# Exploring a nanobody interface, change by change

The target is a response regulator from Gammaproteobacteria.

Target sequence: MAKEYILCVDDDRTILMSLRAQLKRQYGERYSYEIAESAEEAWEIIEDAFADGDKVDVVISDWLMPEVKGDQFLIDLHGKYPEIIKIMLTGQADQVAIERSERDANLAACFSKPWTVADIAEAIEHAKLEKIA

Starting nanobody, numbered sequentially along the chain: QVQLQESGGGLVQSGGSLRLSCAASRNISSINGAGWYRQAPGNQRELVASISYDGIIDYVDSVKGRFTISRDIAENTVYLQMNSLNPEDTAVYYCKGTFKGPNPILFYWGKGTQVTVSS

Folding the sequences together gives this model.
Amino acid sequence: MAKEYILCVDDDRTILMSLRAQLKRQYGERYSYEIAESAEEAWEIIEDAFADGDKVDVVISDWLMPEVKGDQFLIDLHGKYPEIIKIMLTGQADQVAIERSERDANLAACFSKPWTVADIAEAIEHAKLEKIA
Amino acid sequence: QVQLQESGGGLVQSGGSLRLSCAASRNISSINGAGWYRQAPGNQRELVASISYDGIIDYVDSVKGRFTISRDIAENTVYLQMNSLNPEDTAVYYCKGTFKGPNPILFYWGKGTQVTVSS
């Protein structure tokens, strides 16, 4: 049976564990919840999932990461996998960088730290409605 | 539910002009950043023009000098003036914009408006 993934990408493992716990609480067994601490690790997970016949449904990525910024990662992701829902998580994002990411990565939403479970759920459900429409 | 609504599409002869408008279907906070995209049959949707919240404007090369994006902050509306249209501009045109509200920030697409340019 093909798995559907939500992947969280952030260089801060505490953020990742929080996101995964909140997502699992909200969506239960509907998804598999993966975490990546870098763009490189995220690409490995994404490519392995698709090679196995699985699907990455949603990627939530932090804006600031050490080697590859989250906006560039999401832009590259859109170029190869345009159907993946892309959401940006930002702490102190430059408004210009948000606009570039929105335009070039086809972001469905972004939300800032700190966030609530309701913020995450609203972003994901909005993205699904826009995709179906 | 908030939606963006495009208007102003239609059938026009080559060399003609159209003005597209994009506004929220309900009263919302300001549209800060916006873009116009288009999709011809069999193609992927492509960016045509964008305006950032601080007023920086970009165009794809094929429309430079012919298309003008603008916004009316008071009317919360974004426009695309399309001049010197040719058949290659035939596509469904989509507005994409931002509703600035509480966390999260959500990005909205319009439903699209058809532009058809005849020879």

Every structure and every gain or loss in binding below is a computer prediction, not a measurement.

## The CDR3 loop and CDR2

The first variant is N103I. In the binder's CDR3, N103 lies against target F111 and D119, and hydrogen-bonds to D119 and the backbone of S112. The change is predicted to be strongly deleterious. The binder can no longer be placed reliably on the target, perhaps because a branched, nonpolar side chain fits poorly among these polar groups.

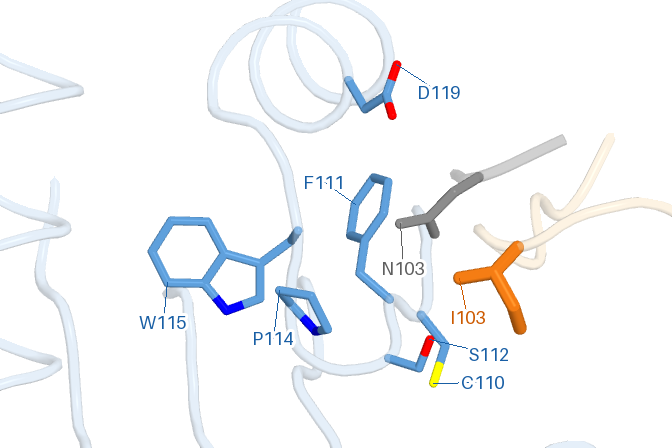
N103I near target F111, S112 and D119, with the old side chain in gray, the new one in orange and target residues in blue. In every panel, a dashed line is a polar contact in that particular model; only those that persist from model to model count as bonds in the text.

S52D alters a CDR2 serine that only grazes target E99. This variant is expected to be a much weaker binder, again with no dependable bound structure. Repulsion between the aspartate and that glutamate is a plausible cause. The starting design remains the reference.

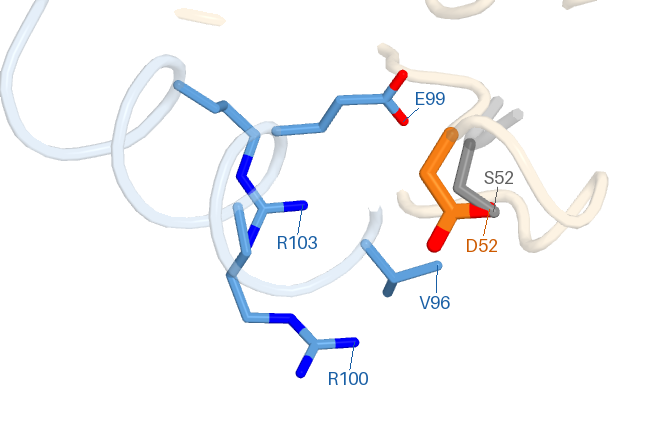
S52D beside target V96, E99, R100 and R103.

S52Y replaces the same lightly touching serine with an aromatic ring. It is predicted to be beneficial and becomes the reference. The tyrosine lies across V96, E99, R100 and R103 of a target helix, and the backbone of binder A34 gains a hydrogen bond to target R103. The ring probably covers a surface that serine is too small to reach, including the nonpolar stems of the charged residues.

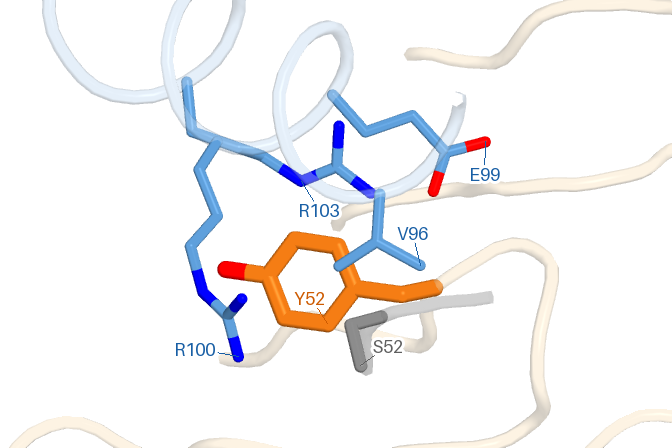
S52Y with target V96, E99, R100 and R103.

In CDR3, P104K replaces a proline resting on target F111, D119, E122 and A123. The model expects a stronger binder, so this change is carried forward too. Lysine keeps the F111 contact and forms a salt bridge with D119, while binder N103 gains hydrogen bonds to the backbone of target S112 and P114. Charge pairing likely helps, as may a loop freed from proline's rigidity.

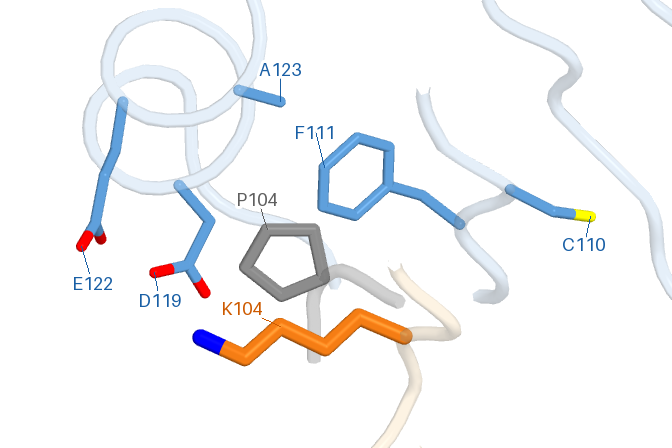
P104K with target F111, D119, E122 and A123.

## Around the target helix and the S112 backbone

Y52R/D58Y makes two changes in CDR2, where Y52 sits on target E99 and R100 and D58 has no lasting contact. The pair is predicted to be highly deleterious. Neither new residue engages the target steadily, and binder Y53 and D54 lose their hold on the helix. Losing the ring is a likely cause, although the two changes cannot be separated.

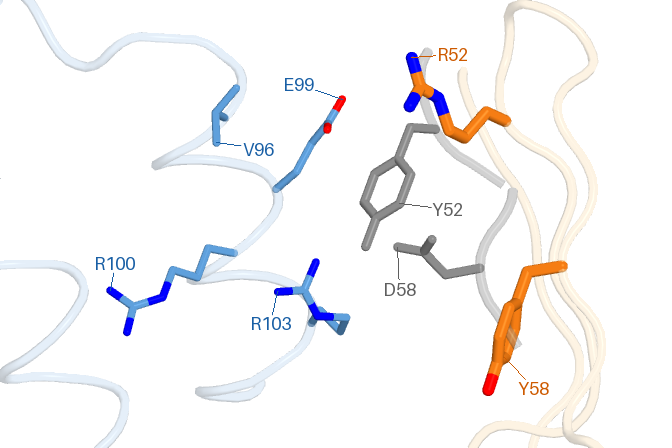
Y52R/D58Y near target V96, E99, R100 and R103.

Y52H/Y53L replaces that same tyrosine and its neighbor, which leans on target Q95 and bonds to E99 through its backbone. A weaker binder is expected, and the reference stands. L53 preserves those contacts, but H52 rests only on E99, and binder K96 and T98 each lose a contact. The smaller ring may cover too little of the helix, though leucine could share the blame.

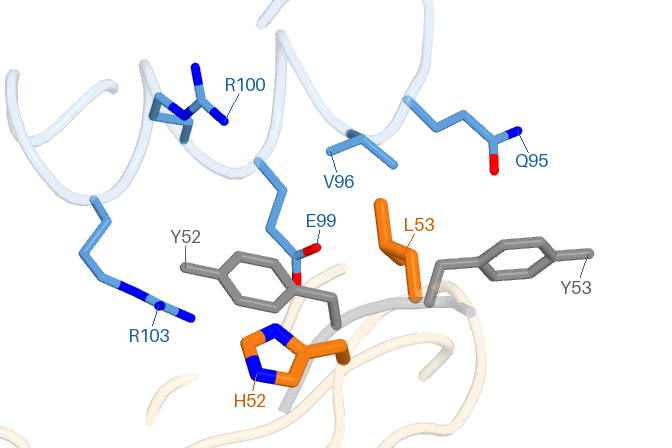
Y52H/Y53L with target Q95, E99 and R100.

S50G/N103D involves a CDR2 serine that brushes target R103, and the CDR3 asparagine that now touches target K113 and P114 and bonds to the backbone of S112 and P114. Together the changes are predicted to be deleterious. G50 stays marginal, while D103 holds S112 but lets go of K113 and P114. Aspartate's side chain cannot donate a hydrogen bond as asparagine's does, which may account for part of the loss.

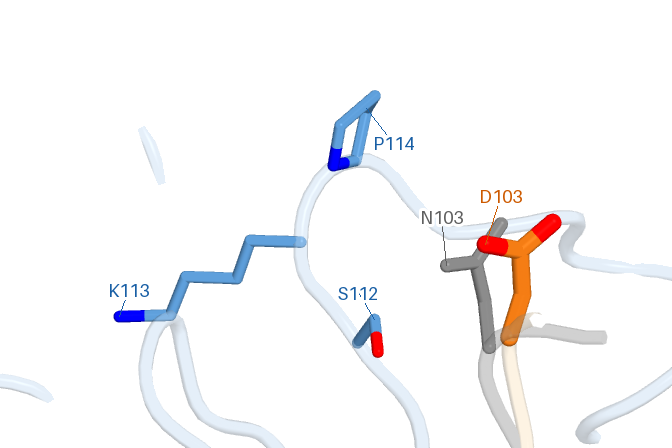
N103D with target S112, K113 and P114.

T98H changes a CDR3 threonine that both touches and hydrogen-bonds to target E99. The prediction is neutral, so threonine stays. Histidine makes the same two interactions, suggesting that either polar side chain can serve this glutamate.

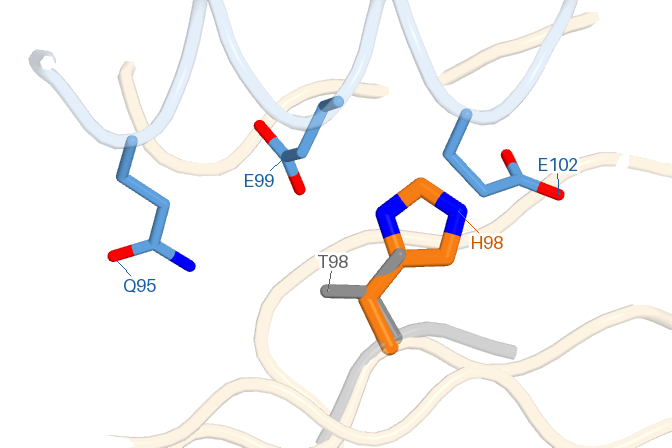
T98H with target Q95, E99 and E102.

Back in CDR2, D54I/D58S replaces two aspartates: D54 rests on target V96, and D58 makes no steady contact. This variant is expected to be a weaker binder and is set aside. Isoleucine might seem a natural partner for valine, yet I54 hardly reaches V96, and S58 finds no partner. Binder Y52 also slips off target R100, so the aspartates may help position the loop beside that positive charge.

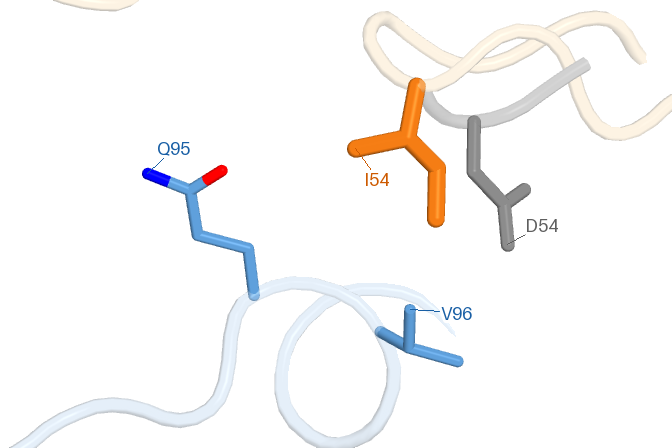
D54I near target Q95 and V96.

## Where CDR2 and CDR3 meet the target

Y53S/N103G shrinks two side chains. Y53 lies on target Q95 with a backbone bond to E99, and N103 contacts target S112, K113 and P114. The combination is predicted to be beneficial and becomes the reference. S53 adds a side-chain hydrogen bond to E99, G103 bonds to S112 through its backbone, and binder K100 now engages target Q95 and E99. Glycine gives up the P114 bond just as aspartate did, so that bond appears dispensable. A more flexible turn or the new bonds to the helix could explain the gain, but neither change is tested alone.

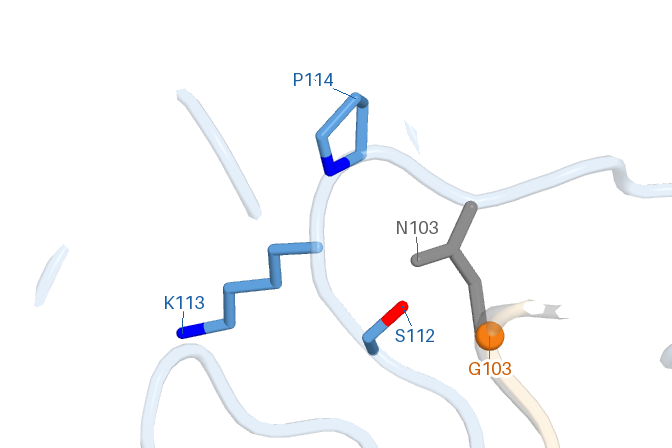
N103G with target S112, K113 and P114.

In I56S/K100H, the CDR2 isoleucine only skims target R100, while the CDR3 lysine touches and hydrogen-bonds to target Q95 and forms a salt bridge with E99. The result is expected to be a stronger binder, and both changes enter the reference. S56 hydrogen-bonds to target R100, and H100 lies against Q95 and hydrogen-bonds to E99. Binder Y52 regains target V96, and framework Y37 bonds to the backbone of target R103. A closer overall fit to the helix may outweigh the lost salt bridge.

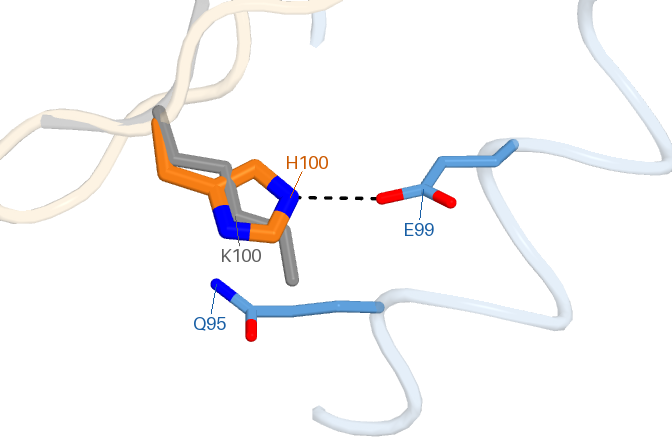
K100H with target Q95 and E99.

S50W/F107K changes a serine that now hydrogen-bonds to target R103, and a CDR3 phenylalanine nestled against target E99, E102, L107, A108 and A109, its backbone paired with A108. The predicted effect is strongly deleterious. The binder shifts on the target: W50 leans on R103, K107 bonds to target N106 and L107, and binder A34 and Y37 lose their bonds to R103. The new polar contacts probably cannot replace the ring's packing, and the bulky tryptophan may add to the disruption.

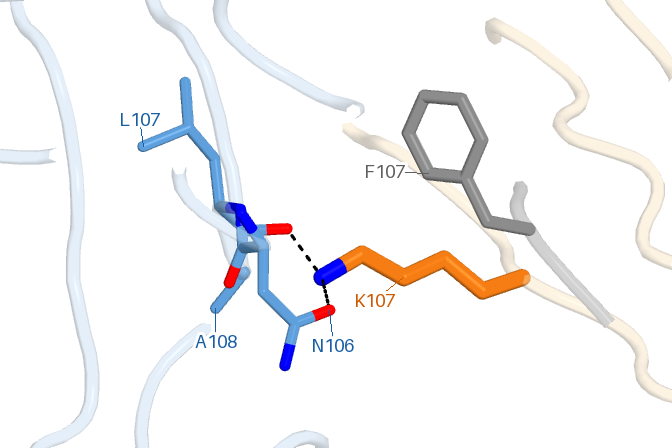
F107K with target N106, L107 and A108, the old binder laid onto the new pose.

Y52H/D54Y alters the tyrosine spanning target V96, E99, R100 and R103, along with the aspartate on V96. This one is expected to be a far weaker binder. Y54 keeps the V96 contact, but H52 scarcely meets E99, and binder A34, Y37 and S50 all lose their bonds to target R103. Every variant that replaces Y52 has fared worse, which suggests it supports the surrounding contacts, though each also carries a second change.

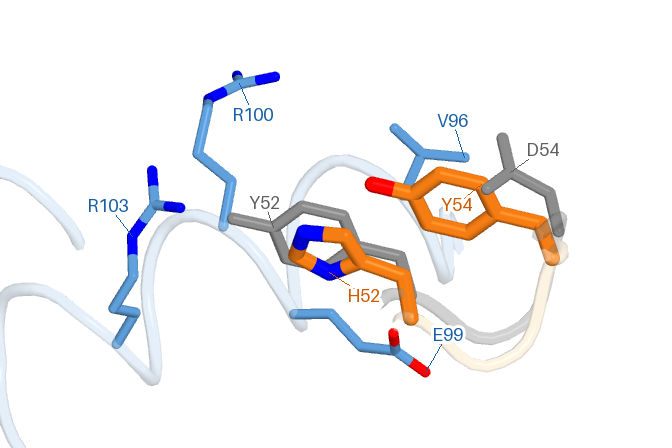
Y52H/D54Y with target V96, E99, R100 and R103.

S56G removes the hydroxyl that hydrogen-bonds to target R100. The change is predicted to be neutral, and serine is retained. Glycine makes no steady contact, so the bond seems to be worth little. The earlier gain from I56S/K100H therefore more likely comes from the histidine or from removing isoleucine.

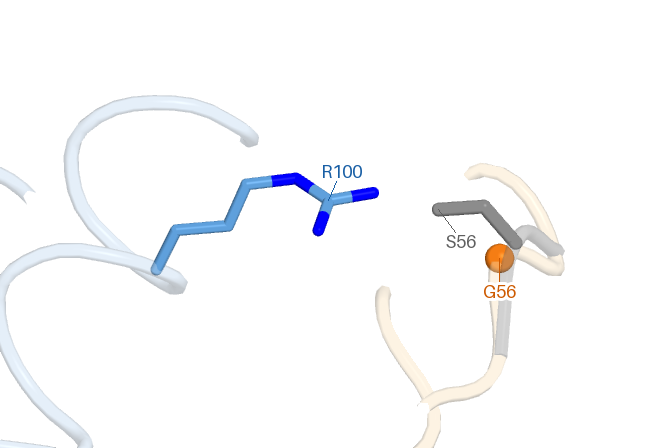
S56G beside target R100.

## CDR3 along the target strand and H126

F107Y adds a single hydroxyl to the ring that sits among target E99, E102, L107, A108 and A109. It is predicted to be severely deleterious. Tyrosine keeps most of these contacts but loses E99, and binder Y37, Y52 and W109 each lose an interaction. The contacts explain the size of the drop only in part; a snug site may leave no room or partner for the hydroxyl.

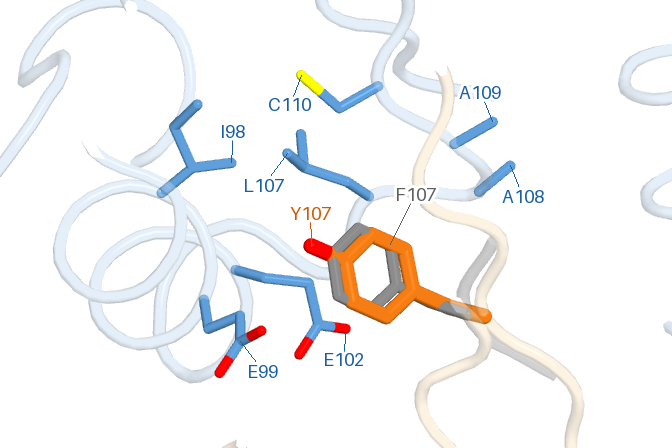
F107Y with target E99, E102, L107, A108 and A109.

Y108F takes the hydroxyl off the next residue, which rests on target H126. Predicted binding is essentially unchanged, and the reference keeps tyrosine. Phenylalanine meets H126 as well, so the hydroxyl apparently contributes little.

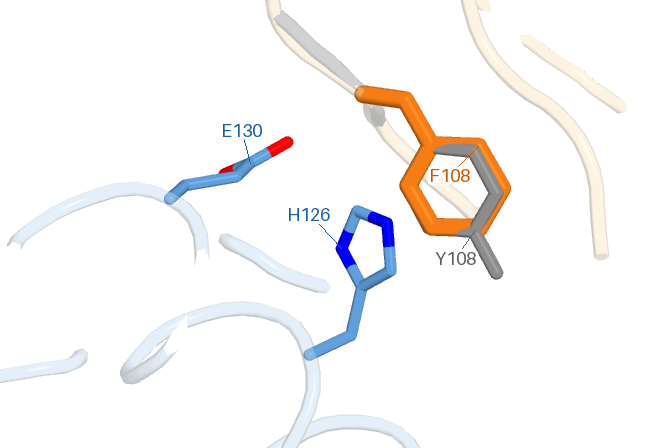
Y108F with target H126 and E130.

L106I rearranges a CDR3 side chain in only glancing contact with target A108, A109 and F111. This swap is predicted to be neutral and is not adopted. Isoleucine settles against F111, but the two similar nonpolar residues seem interchangeable here.

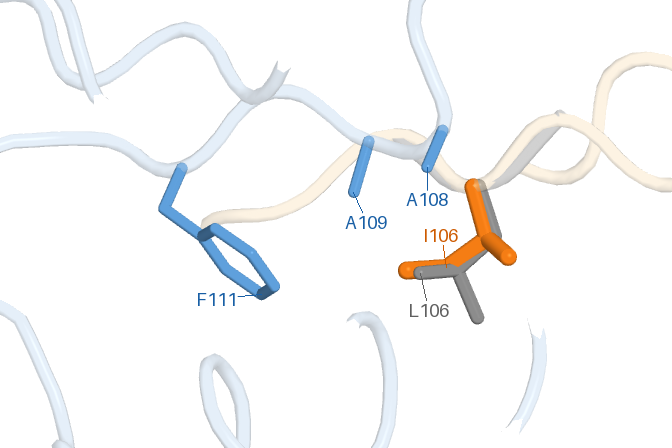
L106I with target A108, A109 and F111.

Y108Q replaces the ring on target H126 with a flexible polar side chain. The variant is expected to be neither a stronger nor a weaker binder, so tyrosine stays. Glutamine also lies against H126, implying that this contact does not need an aromatic residue.

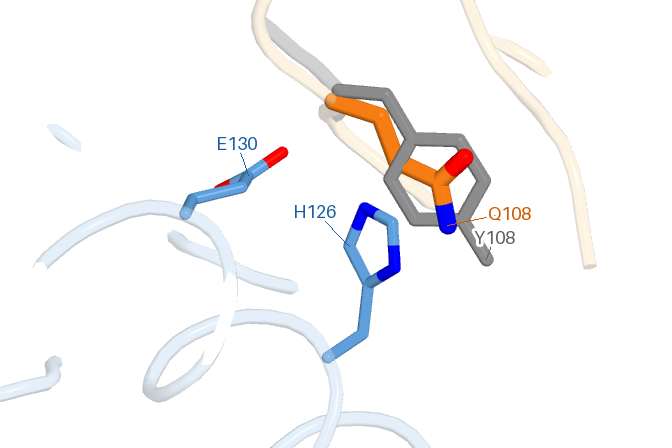
Y108Q with target H126 and E130.

## What the target asks of a binder

The best design carries S52Y/Y53S/I56S/K100H/N103G/P104K. It is expected to be a much stronger binder than the starting nanobody, and its interface is modelled with confidence.

Final sequence: QVQLQESGGGLVQSGGSLRLSCAASRNISSINGAGWYRQAPGNQRELVASIYSDGSIDYVDSVKGRFTISRDIAENTVYLQMNSLNPEDTAVYYCKGTFHGPGKILFYWGKGTQVTVSS

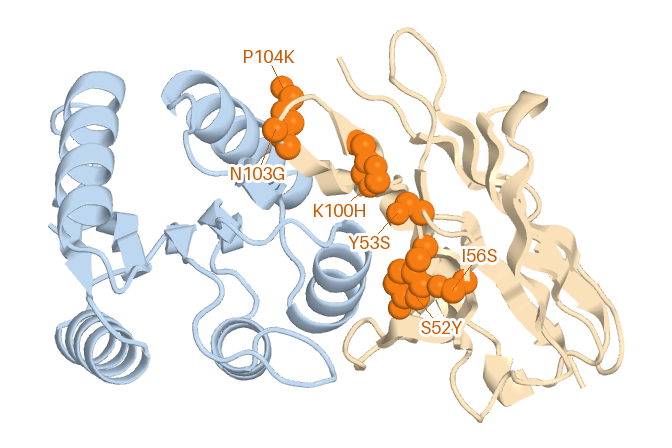
The final complex, with the target in pale blue, the binder in pale orange and the side chains that differ from the start as orange spheres.

The predictions favor a binder that holds two neighboring surfaces. On the target helix from Q95 to R103, they favor tyrosine at binder position 52, surrounded by polar partners: binder S53 and H100 for target E99, binder S50 for target R103, and binder K96 for target E102. Of these, only the tyrosine's benefit is shown by a single change.

Along target A108 to S112, CDR3 pairs backbone to backbone through binder G103, I105 and F107. Here the predictions favor phenylalanine at binder position 107 and a lysine at 104 that reaches target D119. Glycine at 103 is also favored, at least in combination with S53.

The changes to avoid are aspartate at 52, isoleucine at 103 and tyrosine at 107, each predicted to be very costly on its own. Paired changes also argue against arginine or histidine at 52, aspartate at 103, lysine at 107, and replacing S50 or D54. Binder positions 56, 98, 106 and 108 tolerate the substitutions tried singly, but offer no predicted gain from them.